# Engineering a nanobody against Glb1-2

The target is the anaerobic nitrite reductase Glb1-2 from Lotus japonicus.

Target sequence: MAENTTTIAFTEEQEALVVKSWNAMKKDSAELSFKFFSKILEIAPPAKQLFSFLRDSEVPLDQNPKLKPHAMSVFLMTCESAAQLRKEGKVTVRESNLKKLGATHFKKGVIPEHFEVTKQALLDTIKEAVPELWSLELKDAWAIAHDQLASAIIAEMKPES

Starting nanobody, numbered sequentially along the chain: QVQLVESGGGLVQSGDSLRLSCTASGRISDFDLVGWYRQAPGKRRELVADIYNDDETVYADSVKGRFTISRDNTKDTVYLQMNSLKPEDTAVYYCNAFDALLADDYWGKGTQVTVSS

All structures and binding outcomes described here come from computation rather than measurement.

## The aromatic positions of CDR3

The first variant combines F98Y and A103W in the binder's CDR3 loop. Phe98 rests against target Phe53 and Lys66, and Ala103 against target His70. The pair is predicted to boost binding, and this variant becomes the parent sequence, on which further changes are made.

Tyr98 gives up target Phe53 but adds a hydrogen bond to the Lys66 backbone. Trp103 spreads across target Phe51, Phe53, His70, His105, Lys108 and Val110, and hydrogen-bonds to the backbone of target Leu50. Its indole probably fills an aromatic pocket that alanine leaves vacant, although the effects of the two changes cannot be separated.

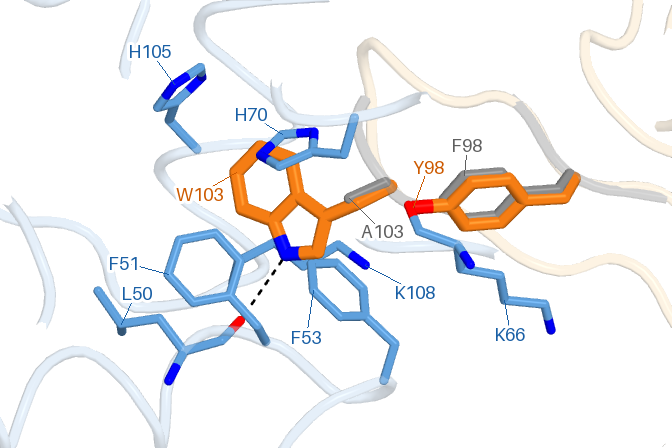
F98Y and A103W, with old side chains in gray, new ones in orange, and target residues including Leu50, Phe53, Lys66 and His70 in blue. Only one of the repeated predictions is pictured each time, with dashes for its possible hydrogen bonds; the text follows the consensus of the predictions, so the two can differ.

## The surface around target Lys66, Pro69 and His70

Y98K replaces the tyrosine lying along target Lys66. With it comes A100N, at an alanine that touches target Pro69 and hydrogen-bonds through its backbone to target His70. This variant ranks far lower than the parent sequence. No reliable binding arrangement emerges, so explanations are tentative: lysine may be repelled by target Lys66, and asparagine may crowd the loop.

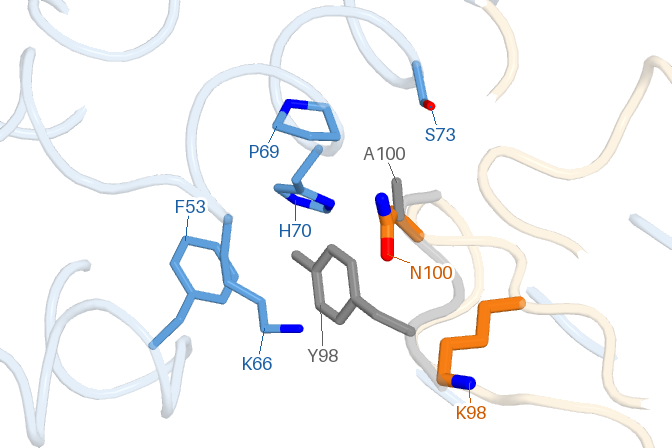
Y98K and A100N near target Lys66, Pro69 and His70.

Next, A100V adds branching beside target Pro69, while L33R alters a CDR1 leucine that only grazes target Pro65 and Lys66. The combination is predicted to be severely damaging, and the nanobody cannot be placed with confidence. Valine may be too wide for the site, or arginine unwelcome beside the target's lysine.

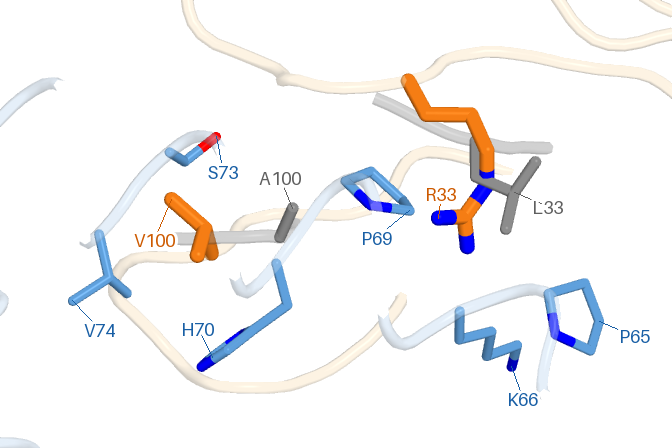
L33R and A100V with target Pro65, Lys66, Pro69 and His70.

Y98D and A100Y remove the ring against target Lys66 and introduce one where alanine meets target Pro69. Predicted binding diminishes sharply, leaving no dependable structure. An aspartate could in principle pair with the lysine, but any such benefit seems outweighed by lost packing at position 98 or added bulk at 100.

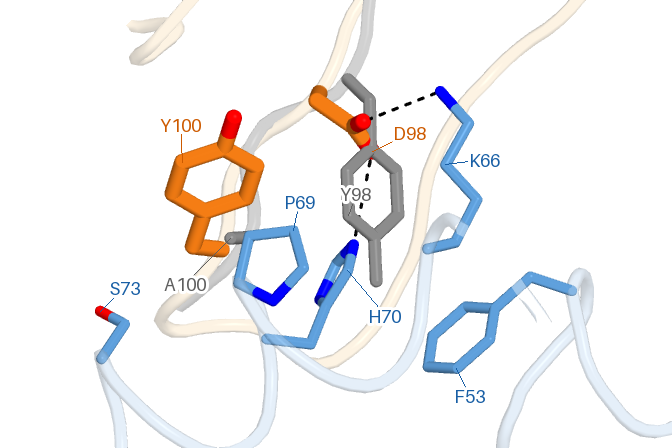
Y98D and A100Y beside target Phe53, Lys66, Pro69 and His70.

Another variant joins A100N, next to target Pro69 and His70, with D105W, which replaces an aspartate salt-bridged to target Lys66. It is predicted to bind much more weakly. Its contacts are uncertain, but tryptophan cannot supply the lost charge, and asparagine may again lack room.

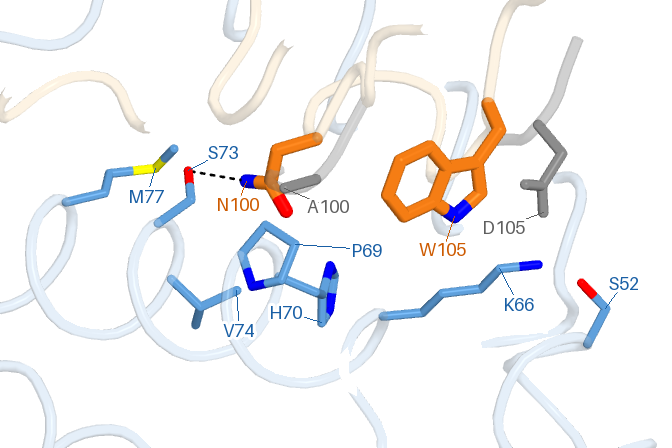
A100N and D105W among target Ser52, Lys66, Pro69 and His70.

Y98H puts a smaller ring where tyrosine bonds to the backbone of target Lys66, and A100I enlarges the side chain facing target Pro69. The result ranks far lower and has no trustworthy orientation on the target. Histidine may fall short of the backbone, though the recurring suspect is the loss of a small residue at position 100.

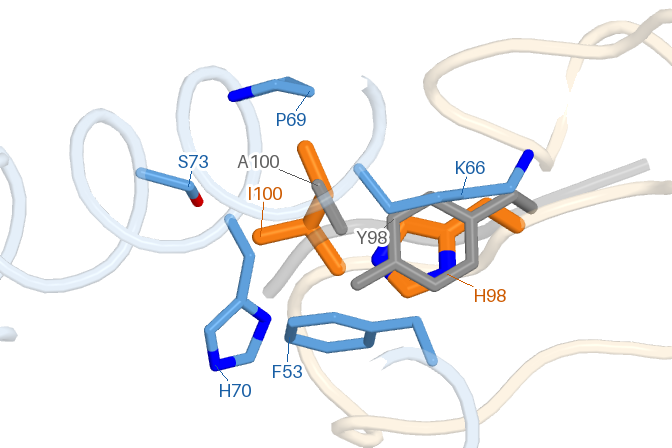
Y98H and A100I alongside target Lys66, Pro69, His70 and Ser73.

## The CDR3 tip and its flanks

Binder Asn96 hydrogen-bonds to target Lys66, and binder Leu101 nestles among the target's Ser73, Val74, Met77 and Leu101. Changing them through N96S and L101Y is predicted to diminish binding. Ser96 makes no lasting contact, presumably because it is too short. Tyr101 reaches target Arg94 but leaves Val74, suggesting that a flat ring fits this patch less well than a branched aliphatic chain.

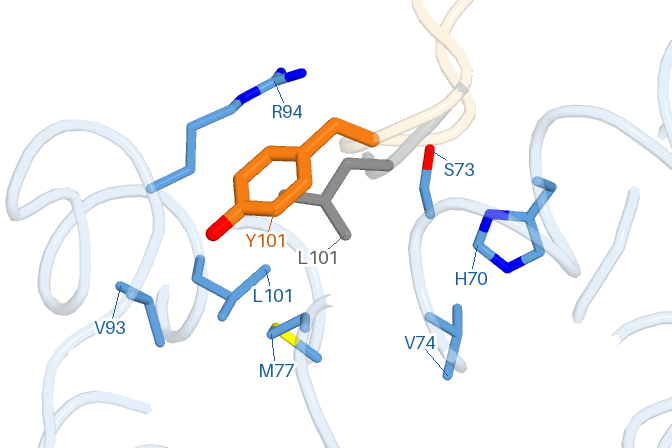
L101Y with target Ser73, Val74, Met77, Arg94 and Leu101.

A100T changes the alanine at target Pro69, and W103H changes the tryptophan in the pocket lined by target Phe51, Phe53 and His70. Together they are predicted to be highly damaging, and no convincing complex results. Histidine would probably underfill the pocket, while threonine branches close to the backbone, much as valine does.

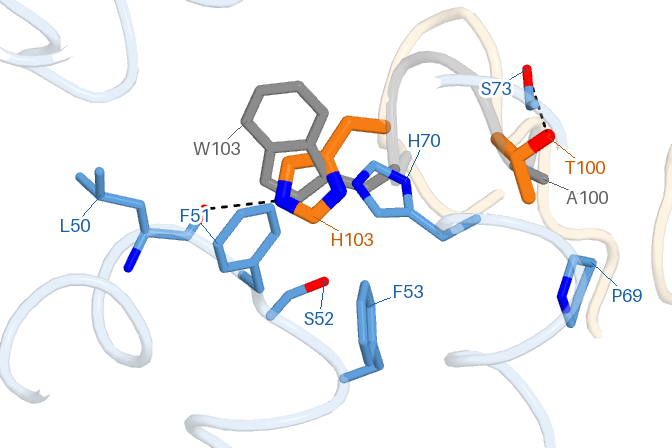
A100T and W103H near target Phe51, Phe53, Pro69 and His70.

L101F replaces the leucine on the target's Val74 and Met77 patch, and D104I replaces an aspartate paired with target Lys108. This variant ranks lower. Phe101 keeps target Met77 and Leu101 and gains Asn97, but loses Ser73 and Val74. Ile104 merely brushes target Thr104. Either the shifted packing or the missing salt bridge could account for the decline.

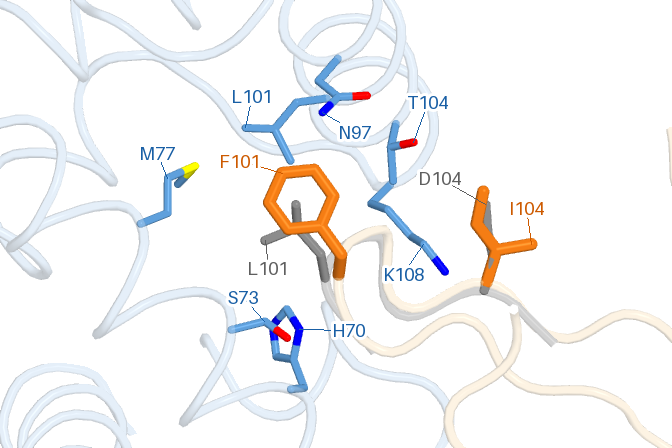
L101F and D104I beside target Met77, Asn97, Thr104 and Lys108.

N96D makes an acid of the asparagine bonded to target Lys66, while W103L replaces the indole that spans the aromatic pocket. The prediction is for much weaker binding. Asp96 forms a salt bridge with target Lys66, but Leu103 loses target His105, Val110 and the hydrogen bond to Leu50. Binder Asp104 also parts from target Lys108. A hydrophobic side chain alone appears insufficient in this pocket.

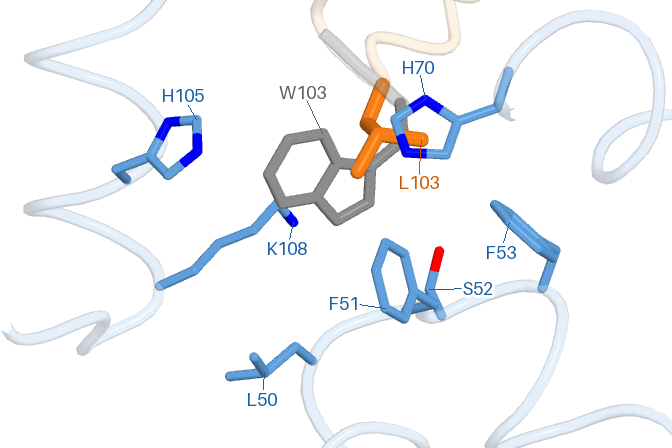
W103L among target Leu50, Phe51, Phe53, His70 and His105.

D104Y and D105E alter the aspartates that pair with target Lys108 and Lys66, respectively. The variant falls far below the parent sequence in rank. Glu105 preserves its salt bridge and adds a hydrogen bond to target Ser52, whereas Tyr104 only skims target Thr104 and Lys107. The lost charge at 104 is the likelier cause, though a cost from the longer acid at 105 cannot be excluded.

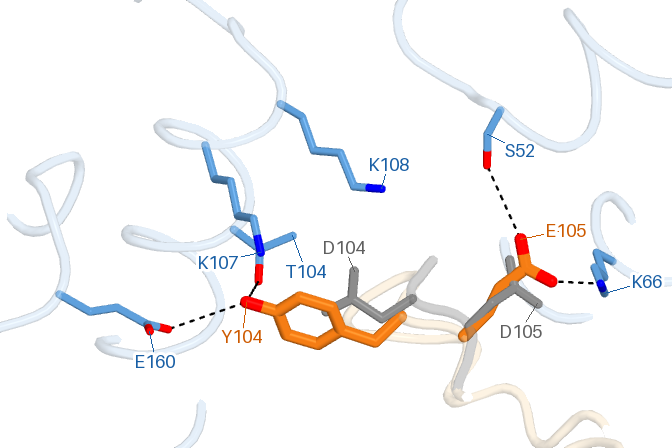
D104Y and D105E with target Ser52, Lys66, Lys107 and Lys108.

## CDR1, CDR2 and the contacts around CDR3

In CDR2, Tyr52 hydrogen-bonds to the backbone of target Pro65 and, like binder Ala100, leans on target Pro69. The changes Y52V and A100Q are predicted to diminish binding greatly. Val52 still touches Pro69 but loses the hydrogen bond. Gln100 bonds to target Ser73, yet binder Tyr98 loses its backbone hydrogen bond and binder Leu101 slips off target Ser73 and Val74. This pattern suggests that a longer residue at 100 displaces its neighbors.

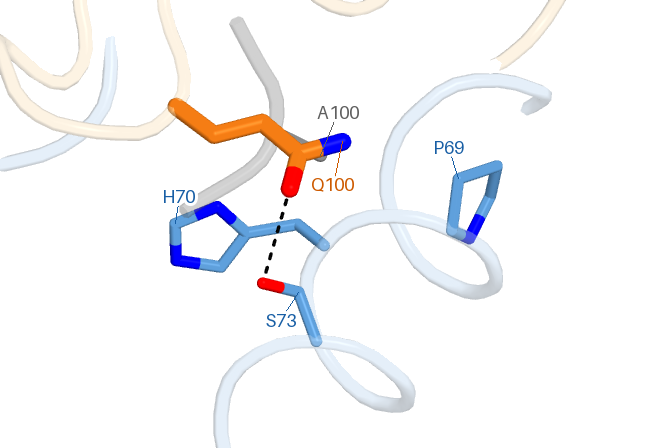
A100Q next to target Pro69, His70 and Ser73.

N96D now accompanies D104E. In the parent sequence, Asn96 hydrogen-bonds to target Lys66 and Asp104 pairs with target Lys108. This variant is predicted to bind more tightly and becomes the new parent sequence.

Asp96 forms a salt bridge with target Lys66, which also gains a hydrogen bond from binder framework residue Tyr37. Glu104, longer by a methylene group, reaches target Lys107 as well as Lys108. Both changes plausibly improve charge matching. The result also points to W103L as the main liability when it accompanies N96D.

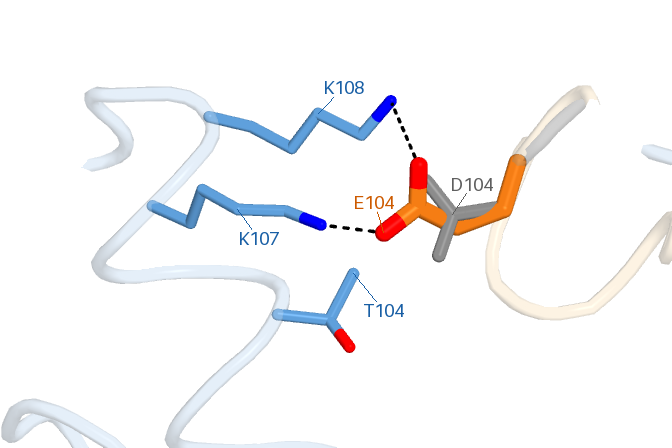
D104E beside target Thr104, Lys107 and Lys108.

L33W enlarges the CDR1 leucine that now contacts target Pro65 and Lys66, and E104P replaces the glutamate paired with target Lys107 and Lys108. The variant ranks far lower, and its position on the target is unresolved. Proline removes the charge and restricts the backbone, which may distort CDR3, while tryptophan may be too large for position 33.

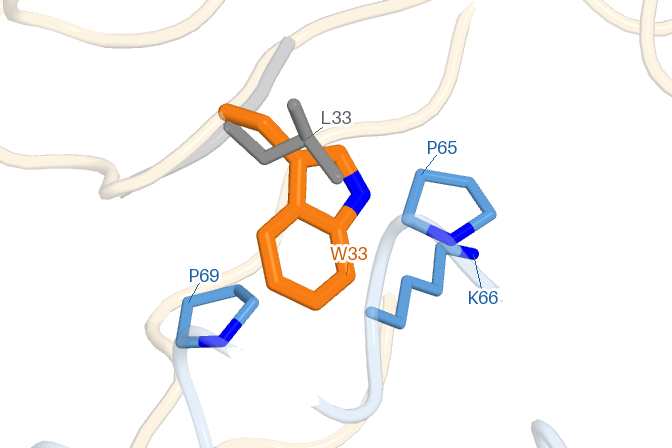
L33W, overlaid on the parent's pose, with target Pro65, Lys66 and Pro69.

L33A trims the same leucine at target Pro65 and Lys66, while D50I replaces a CDR2 aspartate that scarcely reaches Pro65. These changes are predicted to be advantageous, and both pass into the parent sequence.

Ala33 has no persistent contact, but Ile50 and framework Leu47 now sit against target Pro65. A proline ring offers a nonpolar surface, which should suit isoleucine better than a carboxylate. The smaller residue at 33 may make room, although neither change is tested alone.

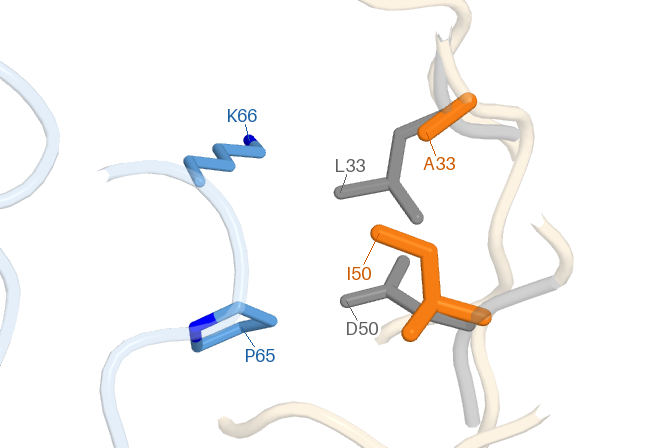
L33A and D50I near target Pro65 and Lys66.

L101F, at the leucine on target Val74 and Met77, is combined with D105L, at the aspartate paired with target Lys66. Binding is predicted to be much weaker. Phe101 touches only target Asn97 and Leu101, and Leu105 lies against the lysine without balancing its charge. Binder Ala100 also loses its backbone hydrogen bond to target His70. New contacts, including a salt bridge from binder Glu56 to target Lys68, apparently cannot compensate.

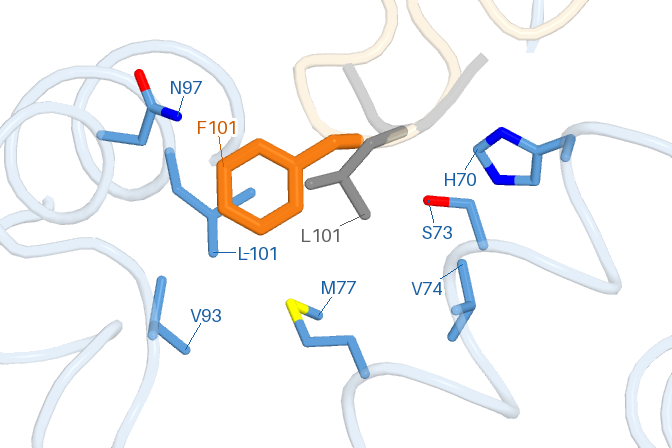
L101F among target Val74, Met77, Asn97 and Leu101.

W103Q and E104H replace the tryptophan in the aromatic pocket and the glutamate at target Lys107 and Lys108. This variant ranks far below the parent sequence. Gln103 retains part of the pocket and hydrogen-bonds to target Ser52, but loses Leu50, His105 and Val110. His104 finds no stable partner. The new polar contacts seem a poor exchange for the indole's surface and the glutamate's charge.

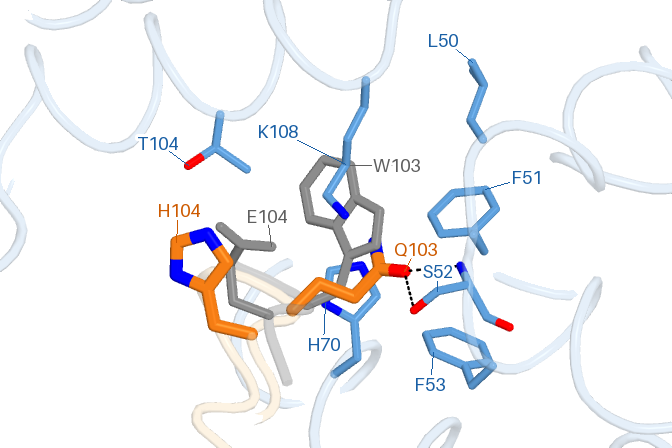
W103Q and E104H with target Phe51, Ser52, Phe53, His70 and Lys108.

## The interface as a whole

The best design carries L33A, D50I, N96D, F98Y, A103W and D104E. It ranks far higher than the starting nanobody, and its interface is predicted with confidence.

Final sequence: QVQLVESGGGLVQSGDSLRLSCTASGRISDFDAVGWYRQAPGKRRELVAIIYNDDETVYADSVKGRFTISRDNTKDTVYLQMNSLKPEDTAVYYCDAYDALLWEDYWGKGTQVTVSS

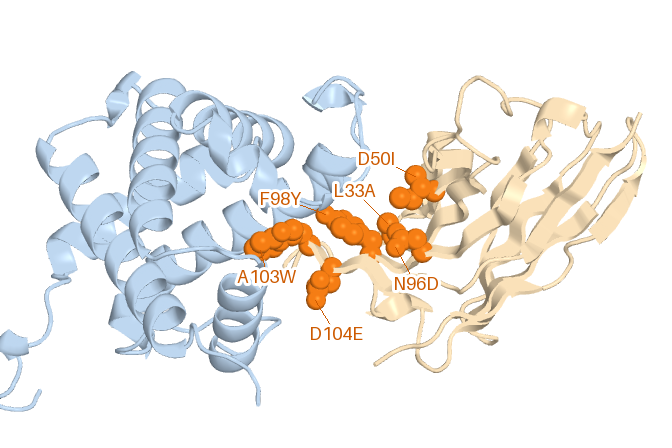
The final complex, with the target in pale blue, the binder in pale orange and side chains that differ from the start as orange spheres.

The predictions favor a binder whose CDR3 has a hydrophobic center flanked by acids. Tryptophan at 103 fills the target's aromatic pocket and bonds to its backbone. Alanine at 100 sits close to target Pro69 and His70, while leucines at 101 and 102 cover the neighboring surface. Aspartates at 96 and 105 complement target Lys66, and glutamate at 104 reaches target Lys107 and Lys108. Around these, tyrosines at 52 and 98 hydrogen-bond to the target backbone, and nonpolar side chains at 47 and 50 meet target Pro65, with a small residue accepted at 33.

Because the changes come in pairs, each individual preference is an inference. The most consistent warning is against enlarging Ala100. The predictions also disfavor smaller residues at 103, aromatic rings at 101, loss of negative charge at 104 or 105 and, less certainly, bulky residues at 33 or charged ones at 98.